Side-chain substitutions in a minibinder against transcription factor Pcc1

The site on Pcc1, a transcription factor from leotiomyceta, poses two chemical problems at once. An exposed strand edge, from target Y8 to P15, offers backbone hydrogen bonds to a partner strand. Beside it runs a helix in which nonpolar residues (target L62, V66, L70, V73, L77 and M80) are interspersed with polar and charged ones (target R63, N67, K74, H78 and Q81). A binder has to fit against both surfaces without burying polar groups that have no partner. All structures and effects on binding described here come from computation, and none has been measured.

Target sequence: MPSPDFPYSLTLRIPLPSQRLAETALKALVVDAELSPLVRRGLAVERHLLMVDYAAATNRMLRVAVNSFLDNVKVVLHVMQLLDVDVLQWQSQVPSS

Starting binder sequence: QKKKYFVWDVKIEIRIRLKGKRKTIYLLIRVDPKGIHIYMVFDGDDDDDDDDAVFFLYNLLNP

Backbone model:
Amino acid sequence: MPSPDFPYSLTLRIPLPSQRLAETALKALVVDAELSPLVRRGLAVERHLLMVDYAAATNRMLRVAVNSFLDNVKVVLHVMQLLDVDVLQWQSQVPSS
Amino acid sequence: QKKKYFVWDVKIEIRIRLKGKRKTIYLLIRVDPKGIHIYMVFDGDDDDDDDDAVFFLYNLLNP
């Protein structure tokens, strides 16, 4: 929960090809939880979405934390691409509606 | 040789709270066999007040 001491916040919603892959990503990303006491993070999976929330004491702390997190996400996505061909078919078959 | 040459685009939705206002921005992560790239993507139905979101994204991607 954000508090008055953590006024800068954001939420990321990261779609993955399945709930299984979203949960796998969660497990990989939880390991990298070396956070400053000025930053708070929450991770959860809802359906195929990896939900991430951040709250920080300053905008700079928020930017640094999120940027580091996105670097880790890039690695996770790359590993999934290399190991799971079905990921690519899911991406190409998602219609606009 | 086709294995590991697929391109995968992941559209990440970011909802940011700035001074009590909420902004929605999108990032595209392109996973390419040659590398991984992040692109800023704006949906066109935002208000004309996307300067705050642009400054946040610019500073996020260029720490």
């Amino acid at each position: 929960m954000p508090s008055p001491d953590f006024p800068y916040s954001l939420t990321l919603r990261i779609p993955l090809p399945s709930q299984r892959l979203a949960e796998t990503a969660l497990k990989a990303l939880v390991v990298d939880a070396e956070l400053s006491p000025l930053v708070r993070r929450g991770l959860a999976v809802e359906r195929h979405l990896l939900m991430v929330d951040y709250a920080a004491a300053t905008n700079r702390m928020l930017r640094v934390a999120v940027n580091s997190f996105l670097d880790n996400v890039k690695v996770v996505l790359h590993v999934m691409q290399l190991l799971d061909v079905d990921v690519l078919q899911w991406q190409s078959q998602v219609p606009s509606s | 040789q086709k294995k590991k040459y697929f391109v995968w685009d992941v559209k990440i939705e970011i909802r940011i709270r700035l001074k009590g206002k909420r902004k929605t921005i999108y990032l595209l992560i392109r996973v390419d066999p040659k590398g991984i790239h992040i692109y800023m993507v704006f949906d066109g139905d935002d208000d004309d007040d996307d300067d705050d979101a642009v400054f946040f994204l610019y500073n996020l991607l260029n720490p």

The 63-residue starting binder pairs its first strand with the target's strand edge and rests its second strand, third strand and helix against the target helix. Each variant is made from the best design so far and compared with it. Substitutions are always in the binder, and residues of Pcc1 are marked as the target's.

Variant 1. V31L/I36V alters two residues facing the target helix. Binder V31, in the second strand, lies against target L77 and Q81 and hydrogen-bonds to Q81 through its backbone, while I36, in the third strand, meets target K74 and H78. The pair is computed to be favorable and is carried forward. L31 now reaches target H78 as well, although the backbone bond is no longer seen, and V36 keeps both partners. Binder L60 also gains contact with target L70. Moving one carbon's worth of bulk between these positions may improve the fit, but their contributions cannot be separated.

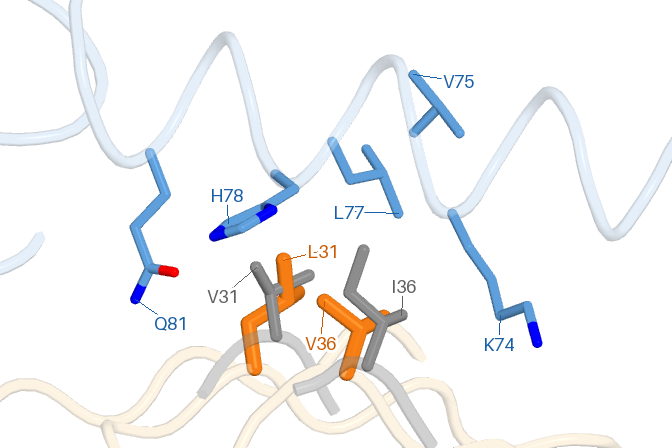
V31L/I36V beside target K74, L77, H78 and Q81, with old side chains in gray, new ones in orange and target residues in blue. These views use one predicted model apiece and draw its polar contacts as dashes; the text follows the consensus of the predictions, so the two can differ.

Variant 2. F6R replaces a loop phenylalanine that only grazes target Q81. The substitution is expected to enhance affinity and is kept. R6 merely brushes target L88, and binder I29 gains contact with target K74, while binder R17 loses its backbone bond to target S9 and F56 loses some packing. These contacts do not explain the gain, though a charged side chain may suit a largely uncovered position better than an aromatic ring.

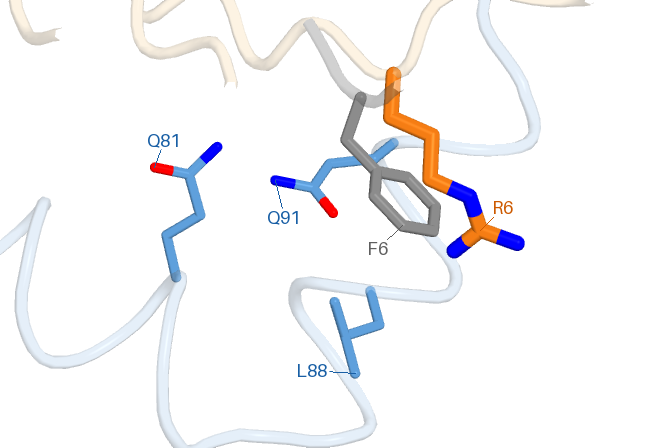
F6R with target Q81, L88 and Q91.

Variant 3. In W8Q/N59D, the first-strand tryptophan being replaced covers target L16, P17, L77, M80 and Q81, and the helix asparagine rests on target R63. The variant is far inferior by the score and is discarded. D59 forms a salt bridge with target R63, but Q8 leaves the tryptophan's patch and makes only glancing contact with target V87, L88 and Q91. Binder I29 and L31 also lose contacts with the target helix. Uncovering a mostly nonpolar patch is the likelier cause, although this pair alone cannot establish that.

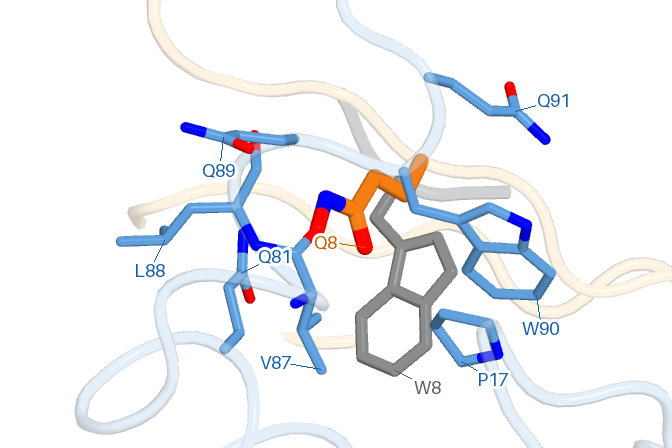
W8Q with target P17, Q81, V87, L88 and Q91.

Variant 4. W8Q/D32T/N59D repeats those two substitutions and also changes a second-strand aspartate at the fringe of target Q81. It is computed to be strongly unfavorable and is not kept. Q8 has no persistent partner, T32 stays as peripheral as the aspartate, and the binder shifts on the target. The salt bridge from D59 to target R63 appears again, but evidently does not make up for what is lost.

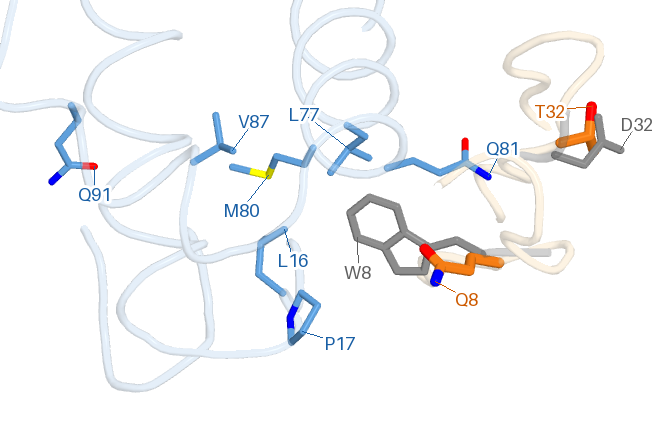
W8Q/D32T with target L16, P17, L77, M80 and Q81.

Variant 5. K2T/E13Y/L61R changes two loop residues that scarcely reach target S97 and N67, respectively, along with E13 in the first strand. E13 engages target R13 through backbone hydrogen bonding, side-chain packing and a salt bridge. The combination is expected to reduce affinity, so the best design so far stands. Y13 keeps the backbone pairing but leans on target P15, which binder V10 no longer contacts, and neither T2 nor R61 finds a steady partner. Loss of the charge pair is a plausible cause.

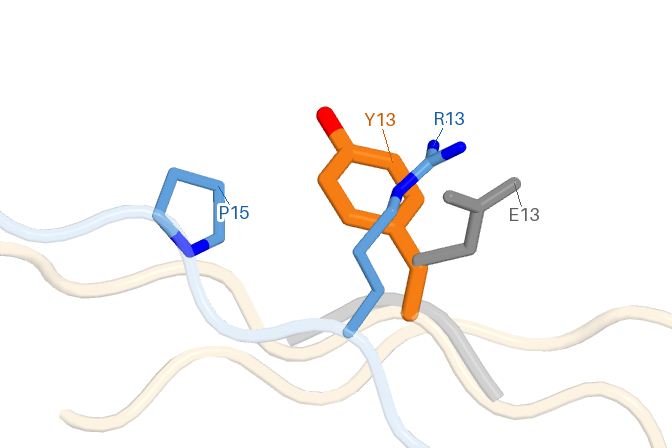
E13Y with target R13 and P15.

Variant 6. I14A/R15S/D46P changes two first-strand residues and a loop aspartate with no lasting target contact. Binder I14 lies on target L10 and L12, while R15 pairs with the backbone of target T11 and holds its positive charge near target R13. This variant is superior by the score and becomes the best design so far. S15 preserves the backbone pairing without the like charge, A14 makes only slight contact, and P46 makes none. Binder R17 regains its bond to target S9, and I38 reaches target L70. Relief of repulsion and a closer fit of the strand could both contribute, but neither is isolated.

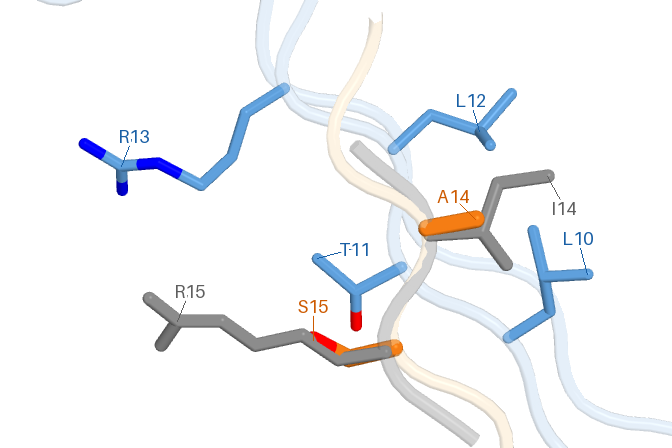
I14A/R15S with target L10, T11, L12 and R13.

Variant 7. R6Y/E13T/L18M replaces the arginine, which now hydrogen-bonds to the backbone of target Q81, the glutamate paired with target R13, and a first-strand leucine lying on target Y8. A large reduction in affinity is expected, and the variant is dropped. M18 keeps the leucine's contact, but Y6 only skims target Q81, and T13 retains just the backbone pairing. Two polar side-chain interactions disappear together, and either or both may account for the decline.

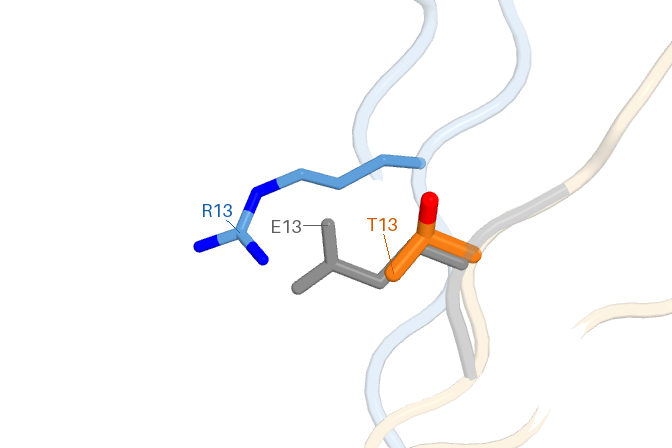
E13T with target R13.

Variant 8. D32T/K34R/N59D involves two residues without steady target contacts, second-strand D32 and loop K34, and binder N59, which in this design only grazes target R63. The result is about equal by the score, and nothing is carried forward. T32 and R34 find no partners, and D59 remains marginal, without the salt bridge seen earlier. An opposite charge nearby apparently offers little unless the side chains meet.

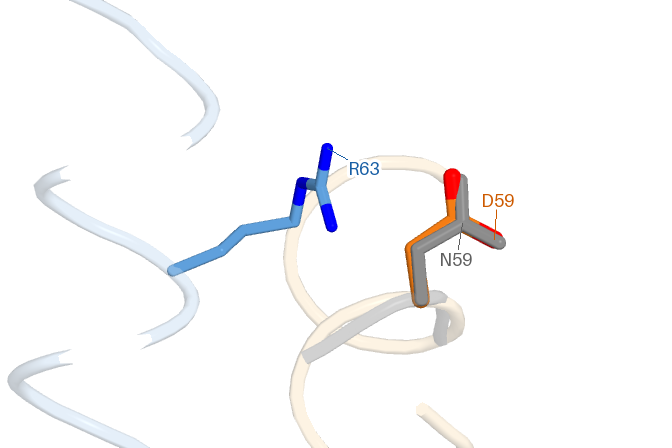
N59D with target R63.

Variant 9. K34R/N59D changes the same noncontacting lysine and marginal asparagine, leaving D32 in place. It is computed to be essentially neutral and is not adopted. Both new residues stay peripheral, while binder W8 gains contact with target M80 and I38 loses contact with target L70. Comparison with variant 8 suggests that D32T matters little. Since N59D is tolerated in both, suspicion for variants 3 and 4 falls mainly on W8Q.

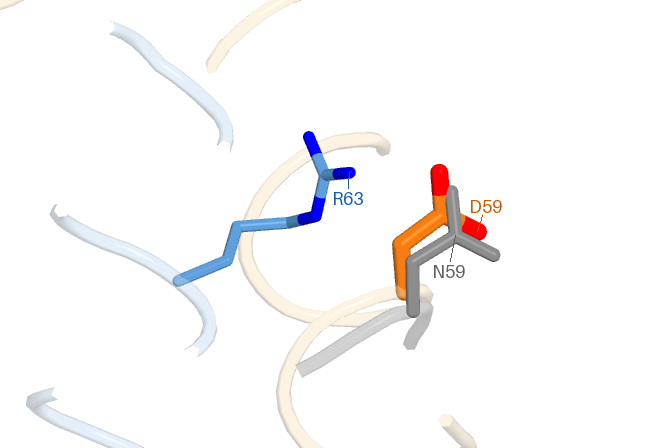
N59D beside target R63.

Variant 10. A14L enlarges a first-strand alanine that lightly touches target T11 and L12. The substitution is computed to be unfavorable, and alanine stays. L14 does pack against target L12, and binder F56 gains target L10, but I38 loses target L70. Extra bulk between the strand and the helix may disturb how the rest of the binder sits, so an added nonpolar contact need not be a net gain.

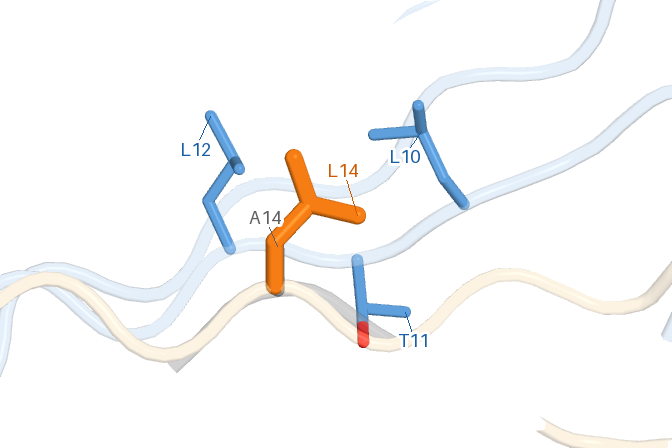
A14L with target L10, T11 and L12.

Variant 11. L27V/V36Q/F56Y spans three structural elements. Second-strand L27 grazes target L70, third-strand V36 rests on target K74 and H78, and F56 in the helix lies against target N59, L62 and R63. By the score the variant is markedly inferior, and it is set aside. Q36 hydrogen-bonds to target H78 and the backbone of target K74. Y56 bonds to target N59 but gives up target L62 and R63, and V27 loses touch with the target. Binder R17 also loses its bond to target S9. The new hydrogen bonds probably do not repay the lost packing and the cost of removing water from polar groups.

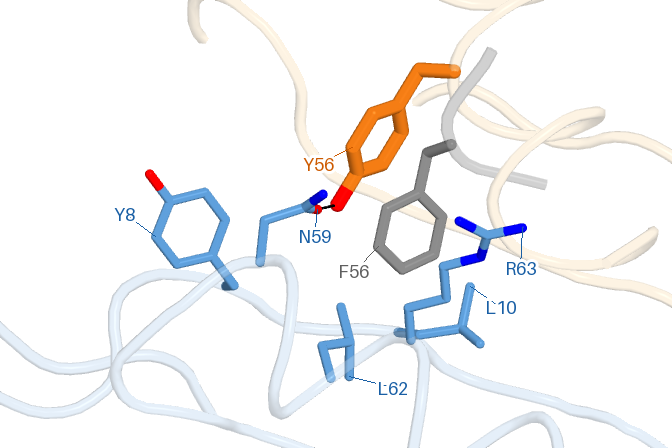
F56Y with target Y8, L10, N59, L62 and R63.

Variant 12. K4D reverses the charge of a loop residue that lies against target Q93. Affinity is expected to stay about the same, and the lysine is retained. D4 has no steady partner, which suggests that this outlying contact contributes little.

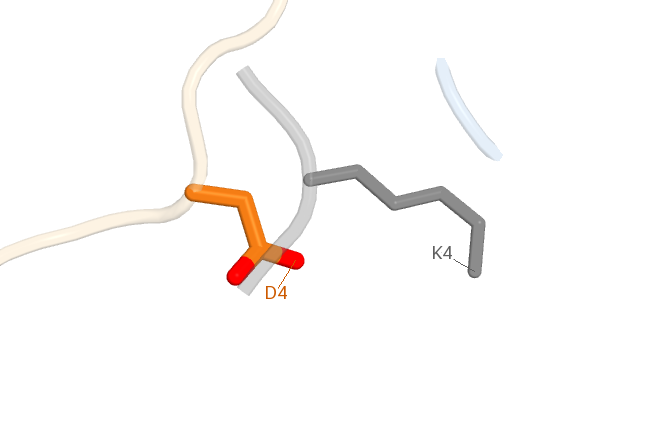
K4D, with the old binder laid onto the new pose and no target residue near enough to be drawn.

Variant 13. E13Q/R17Q/F56Y replaces the glutamate that pairs with target R13, the first-strand arginine whose backbone bonds to target S9, and the phenylalanine on target N59, L62 and R63. The variant is inferior by the score and is not kept. Q13 preserves the packing and backbone pairing but cannot form a salt bridge, and Q17 barely reaches target S9. Y56 again trades broad packing for a hydrogen bond to target N59. Any of the three changes could be responsible.

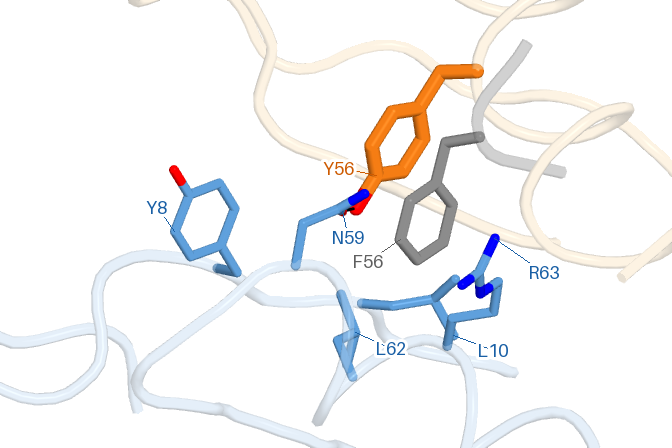
F56Y beside target L10, N59, L62 and R63.

Variant 14. R6N/E13Y/P63H alters the arginine bonded to the backbone of target Q81, the glutamate bridging to target R13, and a loop proline at the edge of target N67. Together they are expected to reduce affinity sharply, and they are discarded. N6 loses the hydrogen bond, and H63 remains marginal. Y13 packs on target R13 without neutralizing it, while binder V10 loses target P15 and L60 loses target R63. As in variant 7, positions 6 and 13 give up their polar interactions together, a possible reason for the size of the decline.

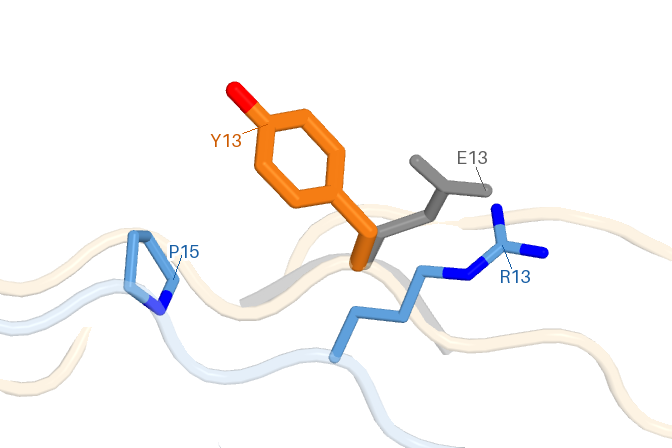
E13Y beside target R13 and P15.

Variant 15. L31V/D52E/A53I restores the starting valine in place of a leucine that contacts target L77, H78 and Q81, and changes two helix residues with no steady target contact. The combination is computed to be favorable and is carried forward. E52, one methylene longer than aspartate, reaches target Y8 and forms a hydrogen bond. V31 keeps target H78 and Q81, while I53 has no partner on the target. Binder W8, L27 and F56 gain contact with target M80, L70 and L10, respectively. The new bond and wider packing are plausible reasons, though no single substitution can be credited.

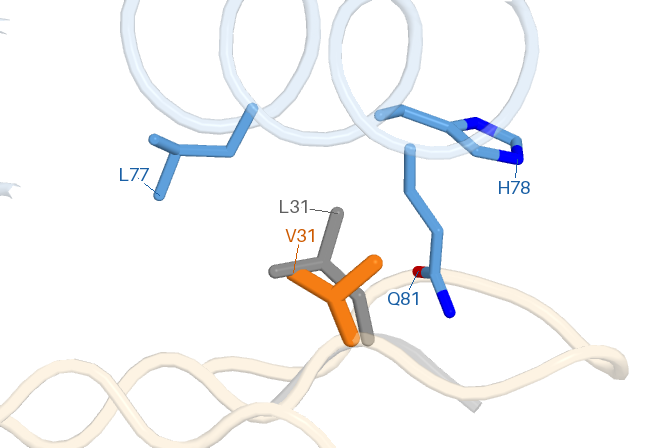
L31V with target L77, H78 and Q81.

Variant 16. K2Q/R6Y/I29Y changes a loop lysine with no target contact, the arginine that now only brushes target Q81, and a second-strand isoleucine seated on target V73, K74 and L77. The computed effect is strongly unfavorable, and the variant is dropped. Y29 keeps those partners, adds target L70 and hydrogen-bonds to its backbone. Y6 makes a backbone bond to target Q81, and Q2 stays out of contact. The contacts do not explain the decline, although crowding at position 29 or the return of an aromatic ring at position 6 might.

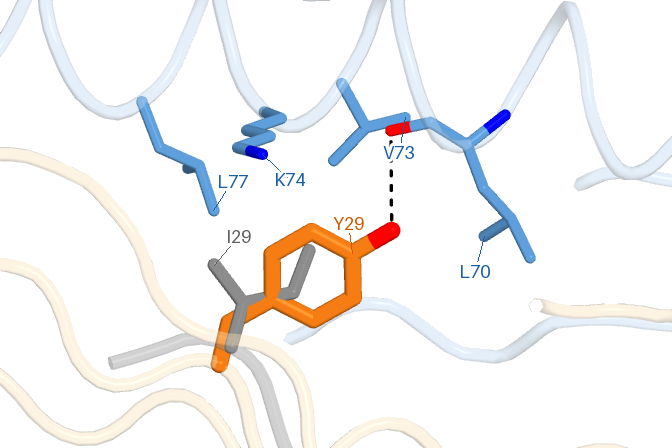
I29Y with target L70, V73, K74 and L77.

Variant 17. W8Q, on its own, replaces the tryptophan covering target L16, P17, L77 and M80. It is expected to reduce affinity, so the tryptophan remains. Q8 hydrogen-bonds to the backbone of target L88 and W90, and binder V10 and V31 gain contact with target W90, but they lose target L77 and Q81, respectively. Here the loss can be assigned to position 8. Polar bonds farther along the target chain appear to be a poor substitute for a large ring on the nonpolar patch.

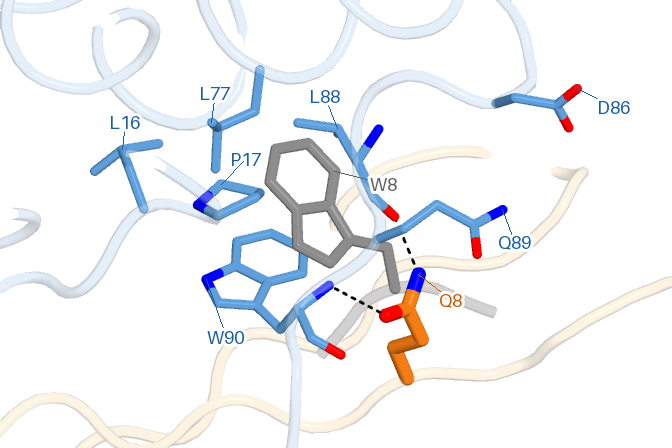
W8Q with target L16, P17, L77, L88 and W90.

The best design overall is variant 15, which is far superior to the start by the score and has a confidently predicted interface. It carries F6R/I14A/R15S/I36V/D46P/D52E/A53I, with position 31 back at valine.

Final binder sequence: QKKKYRVWDVKIEASIRLKGKRKTIYLLIRVDPKGVHIYMVFDGDPDDDDDEIVFFLYNLLNP

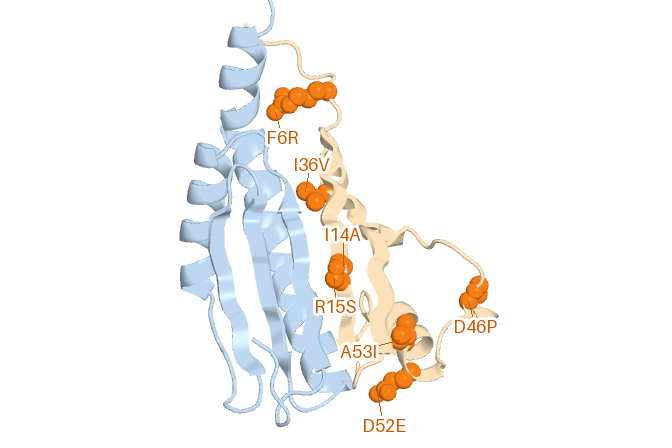
The final complex, with the target in pale blue, the binder in pale orange and side chains that differ from the start as orange spheres.

For this target, the predictions favor a binder strand that pairs with the exposed edge, using the backbone of binder positions 13, 15, 17 and 19 against target R13, T11, S9 and P7. Opposite target R13, they favor glutamate at 13 and a small neutral residue at 15, though both positions were changed only alongside others. Single substitutions support tryptophan over glutamine at 8, alanine over leucine at 14, and arginine over phenylalanine at 6.

Elsewhere, the favored design is mainly nonpolar at the interface. Binder V10, I12 and I16 lie along the target strand, L27, I29, V31, V36 and I38 cover the target helix from L70 to Q81, and F56 and L60 sit near target L62, R63 and V66. A glutamate at 52 reaches target Y8 at the rim. The predictions argue against trading nonpolar packing for hydrogen bonds at 8 and, less certainly, at 36 and 56, and against added bulk at 14 and possibly 29. The changes tried at binder positions 4, 32, 34 and 59 offer no predicted gain.